A nanobody against ribosomal protein bS6, mutation by mutation

The starting design is a nanobody modelled against the small ribosomal subunit protein bS6 from Desulfuromonas, where it sits on a patch of helices and adjoining loops. All the structures and outcomes here come from computational prediction and an assessment of the modelled interface, and none is measured.

Target sequence: MRTYETIYIVHPEIVGDGYQAIVEKFKGILEGLKANVLKVDEWGTRKLAYPVKKQGRGTYVLMAYEAAADVIAELERRMRINENVIKFQTVLLENGYQETVPAAGETEGAEDVEEEVEDNE

Starting nanobody: EVQLVESGGGLVQPGGSLRLSCAASGFSILAYHMAWFRQAPGKEREGVSGIDALKGRTYYADSVKGRFTISSDNAKNTVYLQMNSLRPEDTAVYYCARGDEGGGDILDLRKDIYWGKGTLVTVSS

Folding the sequences together gives this model.
Amino acid sequence: MRTYETIYIVHPEIVGDGYQAIVEKFKGILEGLKANVLKVDEWGTRKLAYPVKKQGRGTYVLMAYEAAADVIAELERRMRINENVIKFQTVLLENGYQETVPAAGETEGAEDVEEEVEDNE
Amino acid sequence: EVQLVESGGGLVQPGGSLRLSCAASGFSILAYHMAWFRQAPGKEREGVSGIDALKGRTYYADSVKGRFTISSDNAKNTVYLQMNSLRPEDTAVYYCARGDEGGGDILDLRKDIYWGKGTLVTVSS
Repeated sequence: MRTYETIYIVHPEIVGDGYQAIVEKFKGILEGLKANVLKVDEWGTRKLAYPVKKQGRGTYVLMAYEAAADVIAELERRMRINENVIKFQTVLLENGYQETVPAAGETEGAEDVEEEVEDNE
Repeated sequence: EVQLVESGGGLVQPGGSLRLSCAASGFSILAYHMAWFRQAPGKEREGVSGIDALKGRTYYADSVKGRFTISSDNAKNTVYLQMNSLRPEDTAVYYCARGDEGGGDILDLRKDIYWGKGTLVTVSS
């Protein structure tokens, strides 16, 4: 079991109940594959840096979850065949799930940092 | 839990009409392709009609074009099949199916397709 983050982009014309149905579908797919869904974060419709499938905008959804590695292949297969998903990407969270903070656990000795001020006047 | 509850089957004379209903629960029909299949005795299950309610697209087998109409009531999460000008060869068990079609073949029957229990349609004098 490792922690992953999948971001997917829903076609911008999909709104309201249709959009919510898509979000619930992919959460349900993860749950059916025995993943532990940690977070579903809906970022809303945003401009894309470049057109994707002829769209200049898309609706972003992020899922964080714990799963066995073979779950990723099946989730992405389901996203790839779904014409309402214009892009997706999954990354491994090497330090596990953290809400909005950087991965914890990197330890370094504390050092005093002194700034030097050049005096001139 | 996912459920598909078909109704509206029965006995009808050639040239008659029936309307089948498929009430879905446990999921939204907006997130899936929905379809009707049928299976006559001794034959393989075959696709009859499909609907992508989210995009408003419908599909029909050649044998039923012009006679059958698929539709949905998205607020009731229900799919309908209006069958007109029925013929004896339309006799079959009709199944509602939930497919996960991003343009794929709904007949790929692994875990991606959920079947209802079926409703019998008999077209006979």

Numbering runs sequentially along each chain rather than following an antibody scheme. CDR1 lies along a target helix, with L30 against the target's D17, A31 against A21 and K25, and Y32 against K25. The backbone of A31 also hydrogen-bonds to that lysine. In CDR2, L54 rests on the target's I14 and G18, and R57 pairs with its E83, which also has the binder's D52 close by. CDR3 supplies acids: D100 forms salt bridges with the target's K25 and R78, and D112 with R77 and R78, although it lies near the like charge of E74.

The first variant, A31F/E101D/D105S, ranks far worse than the start. Originally the binder's A31 fits against the target's A21 and K25, E101 in CDR3 just grazes I81, and D105 has no stable partner. The variant cannot be placed on the target with confidence. A phenyl ring may be too large for the alanine's space, but the three mutations arrive together and none can be singled out.

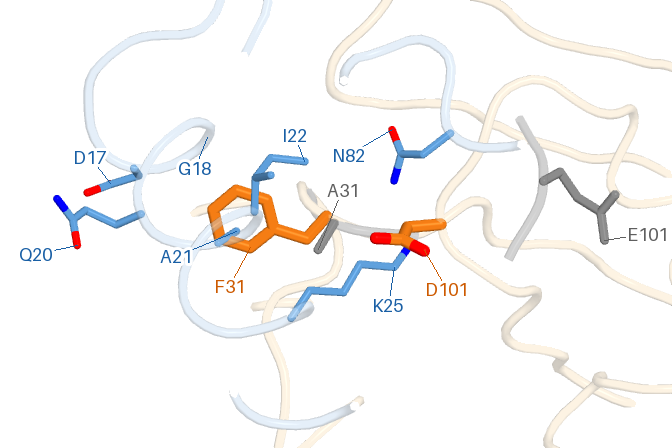
A31F and E101D laid onto the earlier pose near target A21, K25 and N82, with old side chains gray, new ones orange and target residues blue. Here and below, any dashes link polar atoms that lie close in one sampled model; only those that persist from model to model count as bonds in the text.

L30R, in CDR1, gives a much poorer predicted binder. The leucine lies against the target's D17, so an arginine might seem to offer a salt bridge, yet no reliable pose emerges. I would infer that nonpolar packing matters more here than an opposite charge.

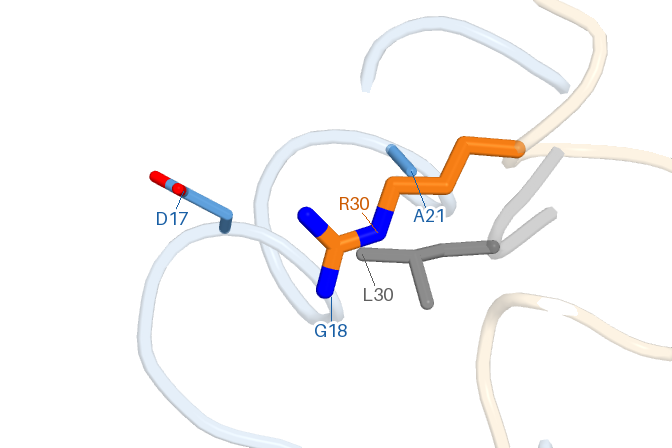
L30R beside target D17, G18 and A21.

With K55M in CDR2, the modelled interface deteriorates sharply. The lysine only brushes the target's I14, E83 and N84, but with methionine the model no longer settles on a binding position. Such light contacts hardly explain the loss, though a positive charge near E83 may contribute more than they suggest.

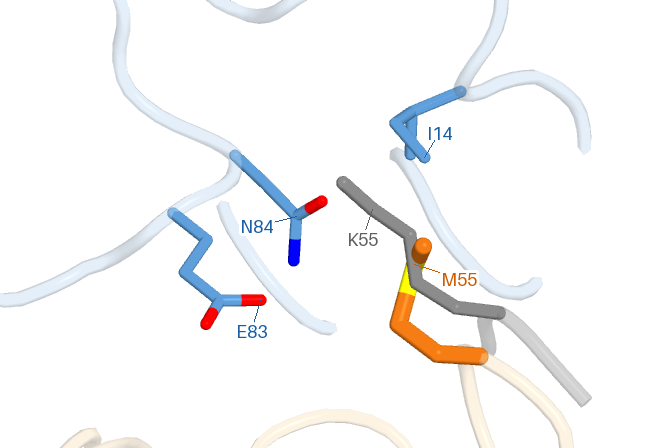
K55M with target I14, E83 and N84.

S28L/L109I comes out ahead in the prediction and becomes the running best. In CDR1, serine 28 scarcely reaches the target's A21, whereas leucine packs against it. Position 109 in CDR3 makes no lasting target contact with either side chain. Covering the alanine's methyl group with a nonpolar partner is the likelier explanation, although the mutations are not tested separately.

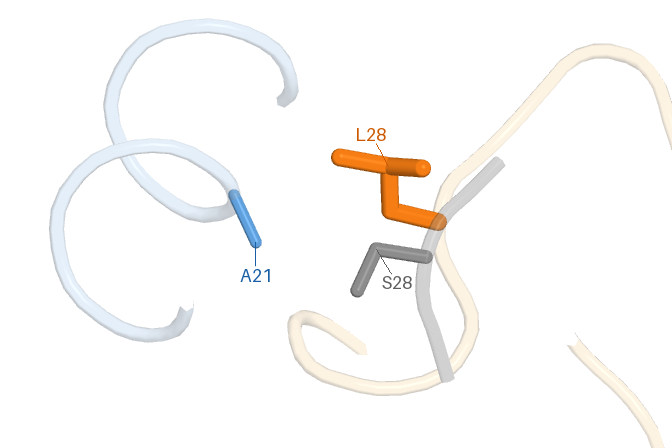
S28L next to target A21.

Made on that background, H33N ranks worse. Neither side chain at this CDR1 position holds a steady contact with the target, but CDR3 changes partners. The binder's D100 loses its salt bridges to the target's K25 and R78, while the neighbouring E101 pairs with K25 and leans on R78. The histidine may therefore help indirectly, by supporting the arrangement of the loops.

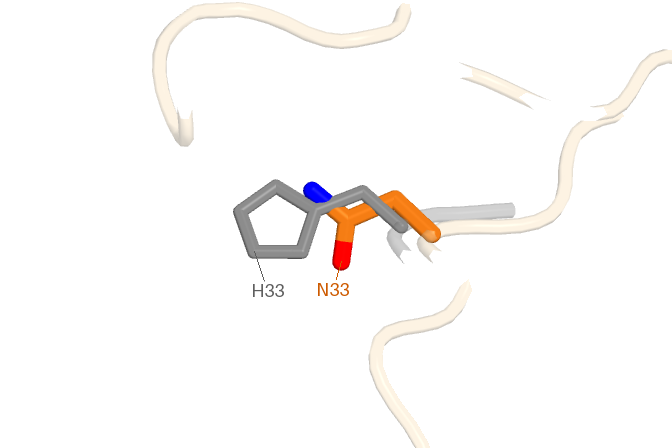
H33N, with no target residue near enough to be drawn.

L30F/Y32F is far less likely to bind, by the model. In the running best, L30 fits against the target's D17, G18 and A21, and Y32 lies on K25; the variant has no dependable pose. A rigid ring at 30 could crowd the helix, or the missing hydroxyl at 32 could matter, and this pair cannot distinguish the two.

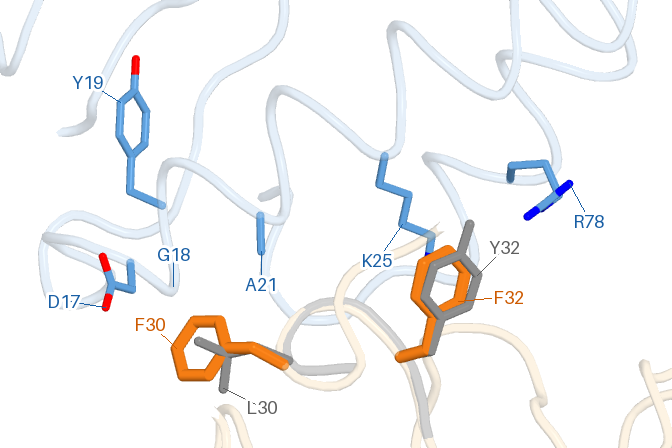
L30F and Y32F laid onto the earlier pose, near target D17, G18, A21 and K25.

D112E falls far behind the running best in the prediction. The aspartate in CDR3 forms a salt bridge with the target's R77, while the glutamate keeps no consistent contact. The binder's D100 also gives up K25 and its packing on R78, and new contacts from E101 to K25 and from K55 to E83 do not compensate. Since the charge is unchanged, the extra methylene presumably misplaces the carboxylate.

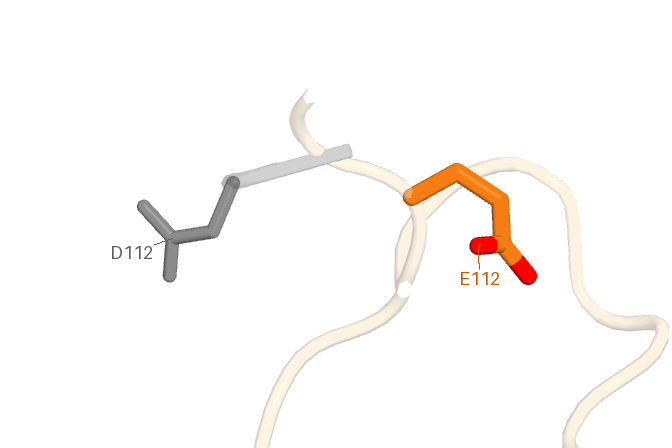
D112E, with the old binder laid onto the new pose and no target residue close enough to be drawn.

The modelled interface also deteriorates badly with D100I. This CDR3 aspartate bridges the target's K25 and R78 and packs against R78 and I81. Isoleucine might suit I81, but it cannot pair with the basic residues, and the placement of the binder becomes uncertain. The acid looks like an anchor for this part of the interface.

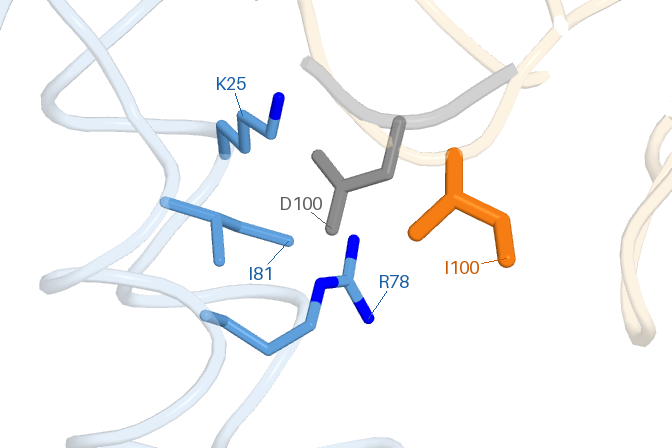
D100I among target K25, R78 and I81.

L30V ranks much worse than the running best. Leucine spans the target's D17, G18 and A21, and valine yields no trustworthy pose. Being nonpolar is evidently not enough: the shorter side chain, branched next to the backbone, probably cannot reach into the shallow space above the glycine.

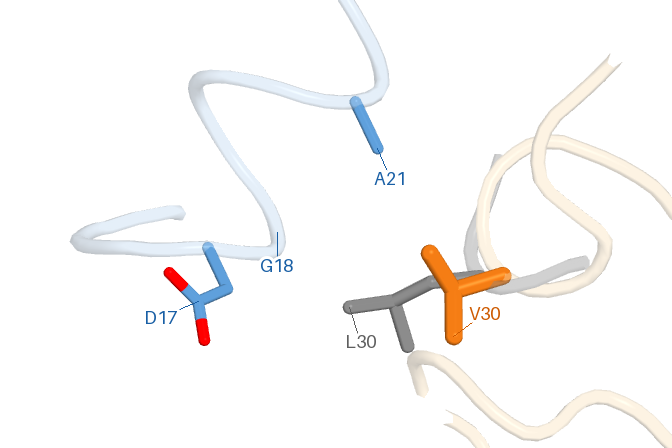
L30V facing target D17, G18 and A21.

Y32W/G104R/D105S is a better predicted binder, and all three mutations are carried forward. Tyrosine 32 touches the target's K25, while tryptophan keeps that contact and extends to I29. The binder's A31 gains packing on I22 and its K55 on E83, although D100 stops packing on R78. Positions 104 and 105 in CDR3 have no stable target contact before or after. The broad indole plausibly suits the aliphatic stem of the lysine and the isoleucine a turn along the helix, but the CDR3 changes could contribute through loop shape or overall charge.

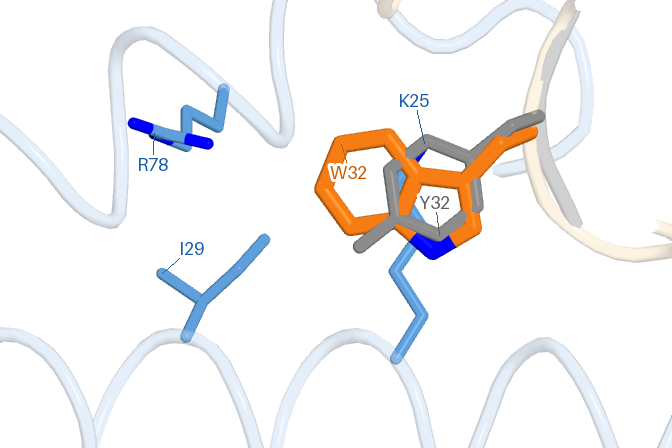
Y32W with target K25, I29 and R78.

A31W leaves the binder far behind this new running best in the prediction. The alanine nestles among the target's A21, I22 and K25, with its backbone hydrogen-bonded to K25, and the tryptophan version finds no convincing pose. Here the mutation stands alone, which supports the earlier suspicion that position 31 has no room for an aromatic ring.

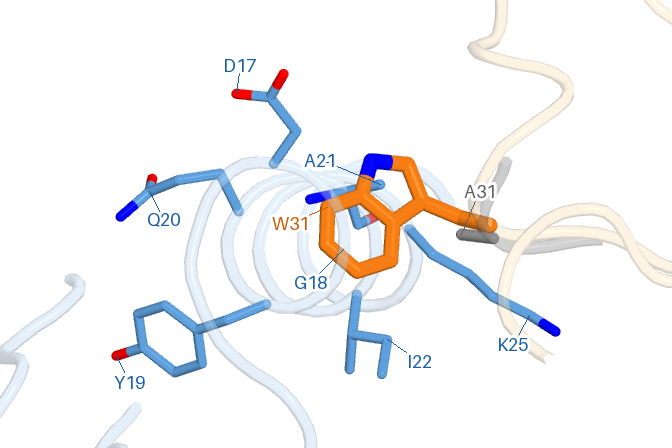
A31W laid onto the earlier pose, with target A21, I22, K25 and their neighbours.

L54F makes a much poorer predicted binder. The CDR2 leucine packs on the target's I14 and I22; phenylalanine keeps I14 but sits on G18 instead of I22, and the binder's K55 loses its packing on E83. The flat ring probably fits between the isoleucines less well and disturbs its neighbour, though these are modest shifts for so large a drop.

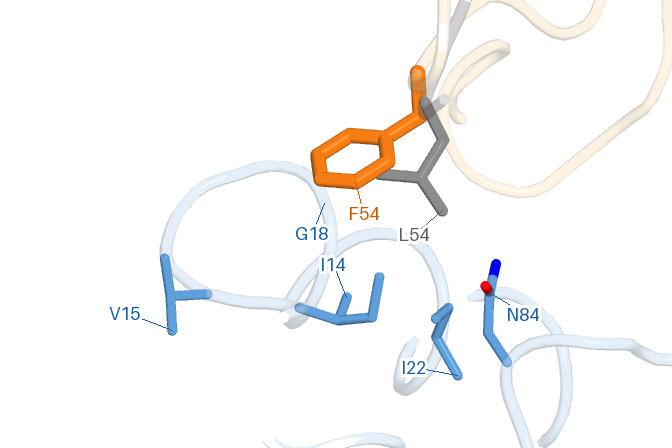
L54F near target I14, G18, I22 and N84.

L30M ranks about level with the running best, so leucine stays. Methionine covers the same target residues, D17, G18 and A21, while the binder's A31 loses contact with I22 and its K55 with E83. Set beside arginine, valine and the phenylalanine-containing variant, this suggests that position 30 needs a nonpolar aliphatic chain with roughly leucine's reach.

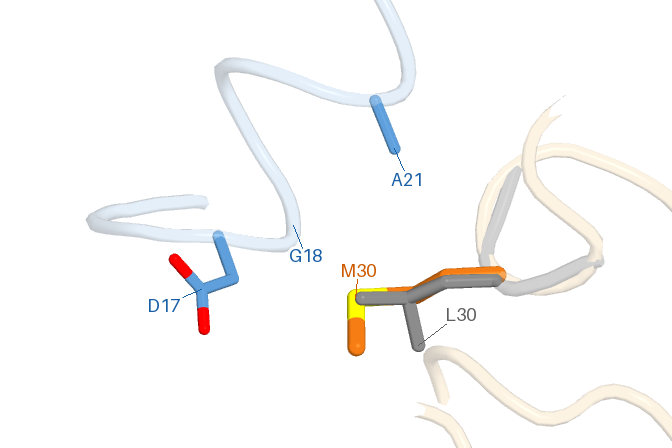
L30M against target D17, G18 and A21.

With L28R the prediction is essentially unchanged, and the mutation is not kept. Leucine 28 lies on the target's A21 and E24. Arginine retains A21 and forms salt bridges with D17 and E24, but the binder's L30 comes away from A21. The ion pairs may merely offset the lost packing and the cost of stripping water from charged groups.

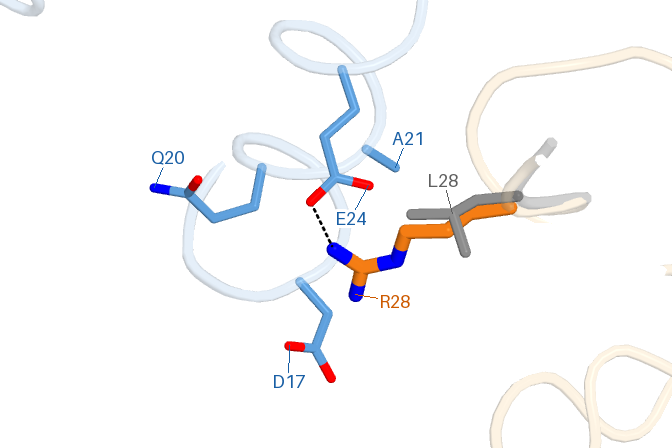
L28R with target D17, A21 and E24.

The modelled interface improves with D52K, which joins the running best. The CDR2 aspartate sits near the like charge of the target's E83, whereas the lysine has no steady target contact. In CDR3, D112 regains a salt bridge with the target's R78, and E101 packs on N82, though this brings its own charge near E83. With no salt bridge from the lysine itself, relief of repulsion at position 52 is a reasonable reading, perhaps helped by the adjustments in CDR3.

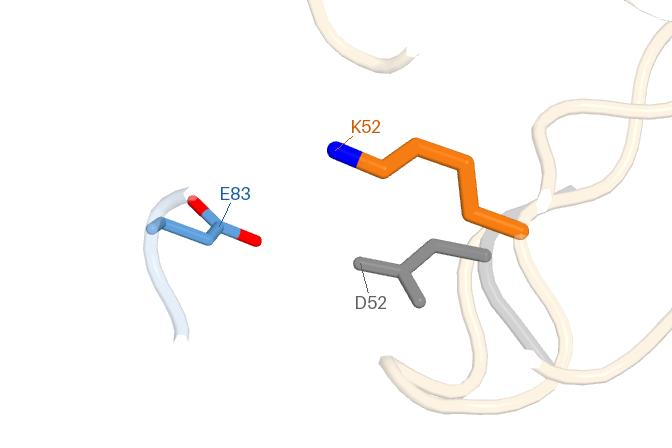
D52K and target E83.

L28P/W32D/L54D is much less likely to bind, by the model. In the running best, L28 covers the target's A21 and E24, W32 covers K25 and I29, and L54 covers I14, G18 and I22. The variant loses any well-defined pose. Proline constrains the backbone and the aspartates put charge against largely nonpolar surfaces, so any of the three could be responsible.

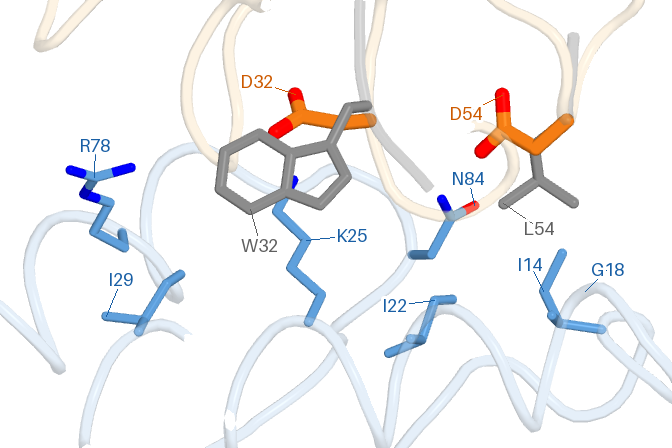
L54D and W32D laid onto the earlier pose, near target I14, G18, I22, K25 and I29.

The best design overall carries S28L/Y32W/D52K/G104R/D105S/L109I. It ranks far better than the start, and its interface is predicted with confidence.

Final nanobody: EVQLVESGGGLVQPGGSLRLSCAASGFLILAWHMAWFRQAPGKEREGVSGIKALKGRTYYADSVKGRFTISSDNAKNTVYLQMNSLRPEDTAVYYCARGDEGGRSILDIRKDIYWGKGTLVTVSS

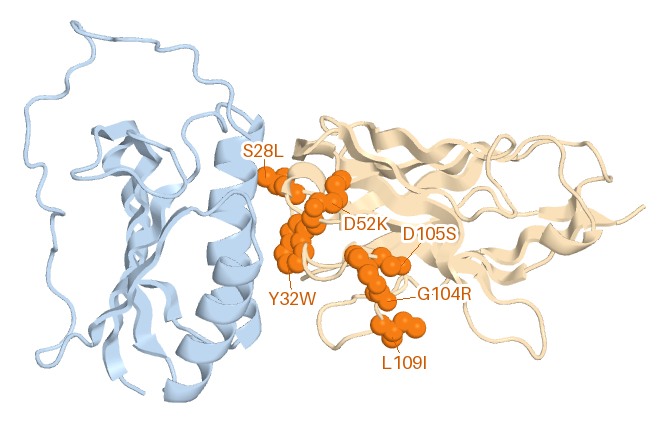
The whole final complex, with the target pale blue, the binder pale orange and the side chains that differ from the start as orange spheres.

What the predictions favor on this target is closely fitted packing along the helix from D17 to I29. That means leucine or methionine at binder position 30, a small alanine at 31 with its backbone bonded to the target's K25, and leucine at 54 against I14, G18 and I22. Leucine and arginine serve about equally at 28. Tryptophan at 32 reaches the target's I29, though its benefit is seen only alongside other mutations.

Around that packing, the model prefers aspartates at binder positions 100 and 112 to meet the target's K25, R77 and R78. Near the target's E83 it favors lysine over aspartate at 52, and keeping K55, which ends up packed on E83 and hydrogen-bonded to N84. Histidine at 33 is also worth keeping despite its lack of steady contact. The changes to avoid are aromatic bulk at 31 or 54, arginine or valine at 30, and loss of the charge at 55 or 100. Even lengthening the acid at 112 carries a large predicted cost.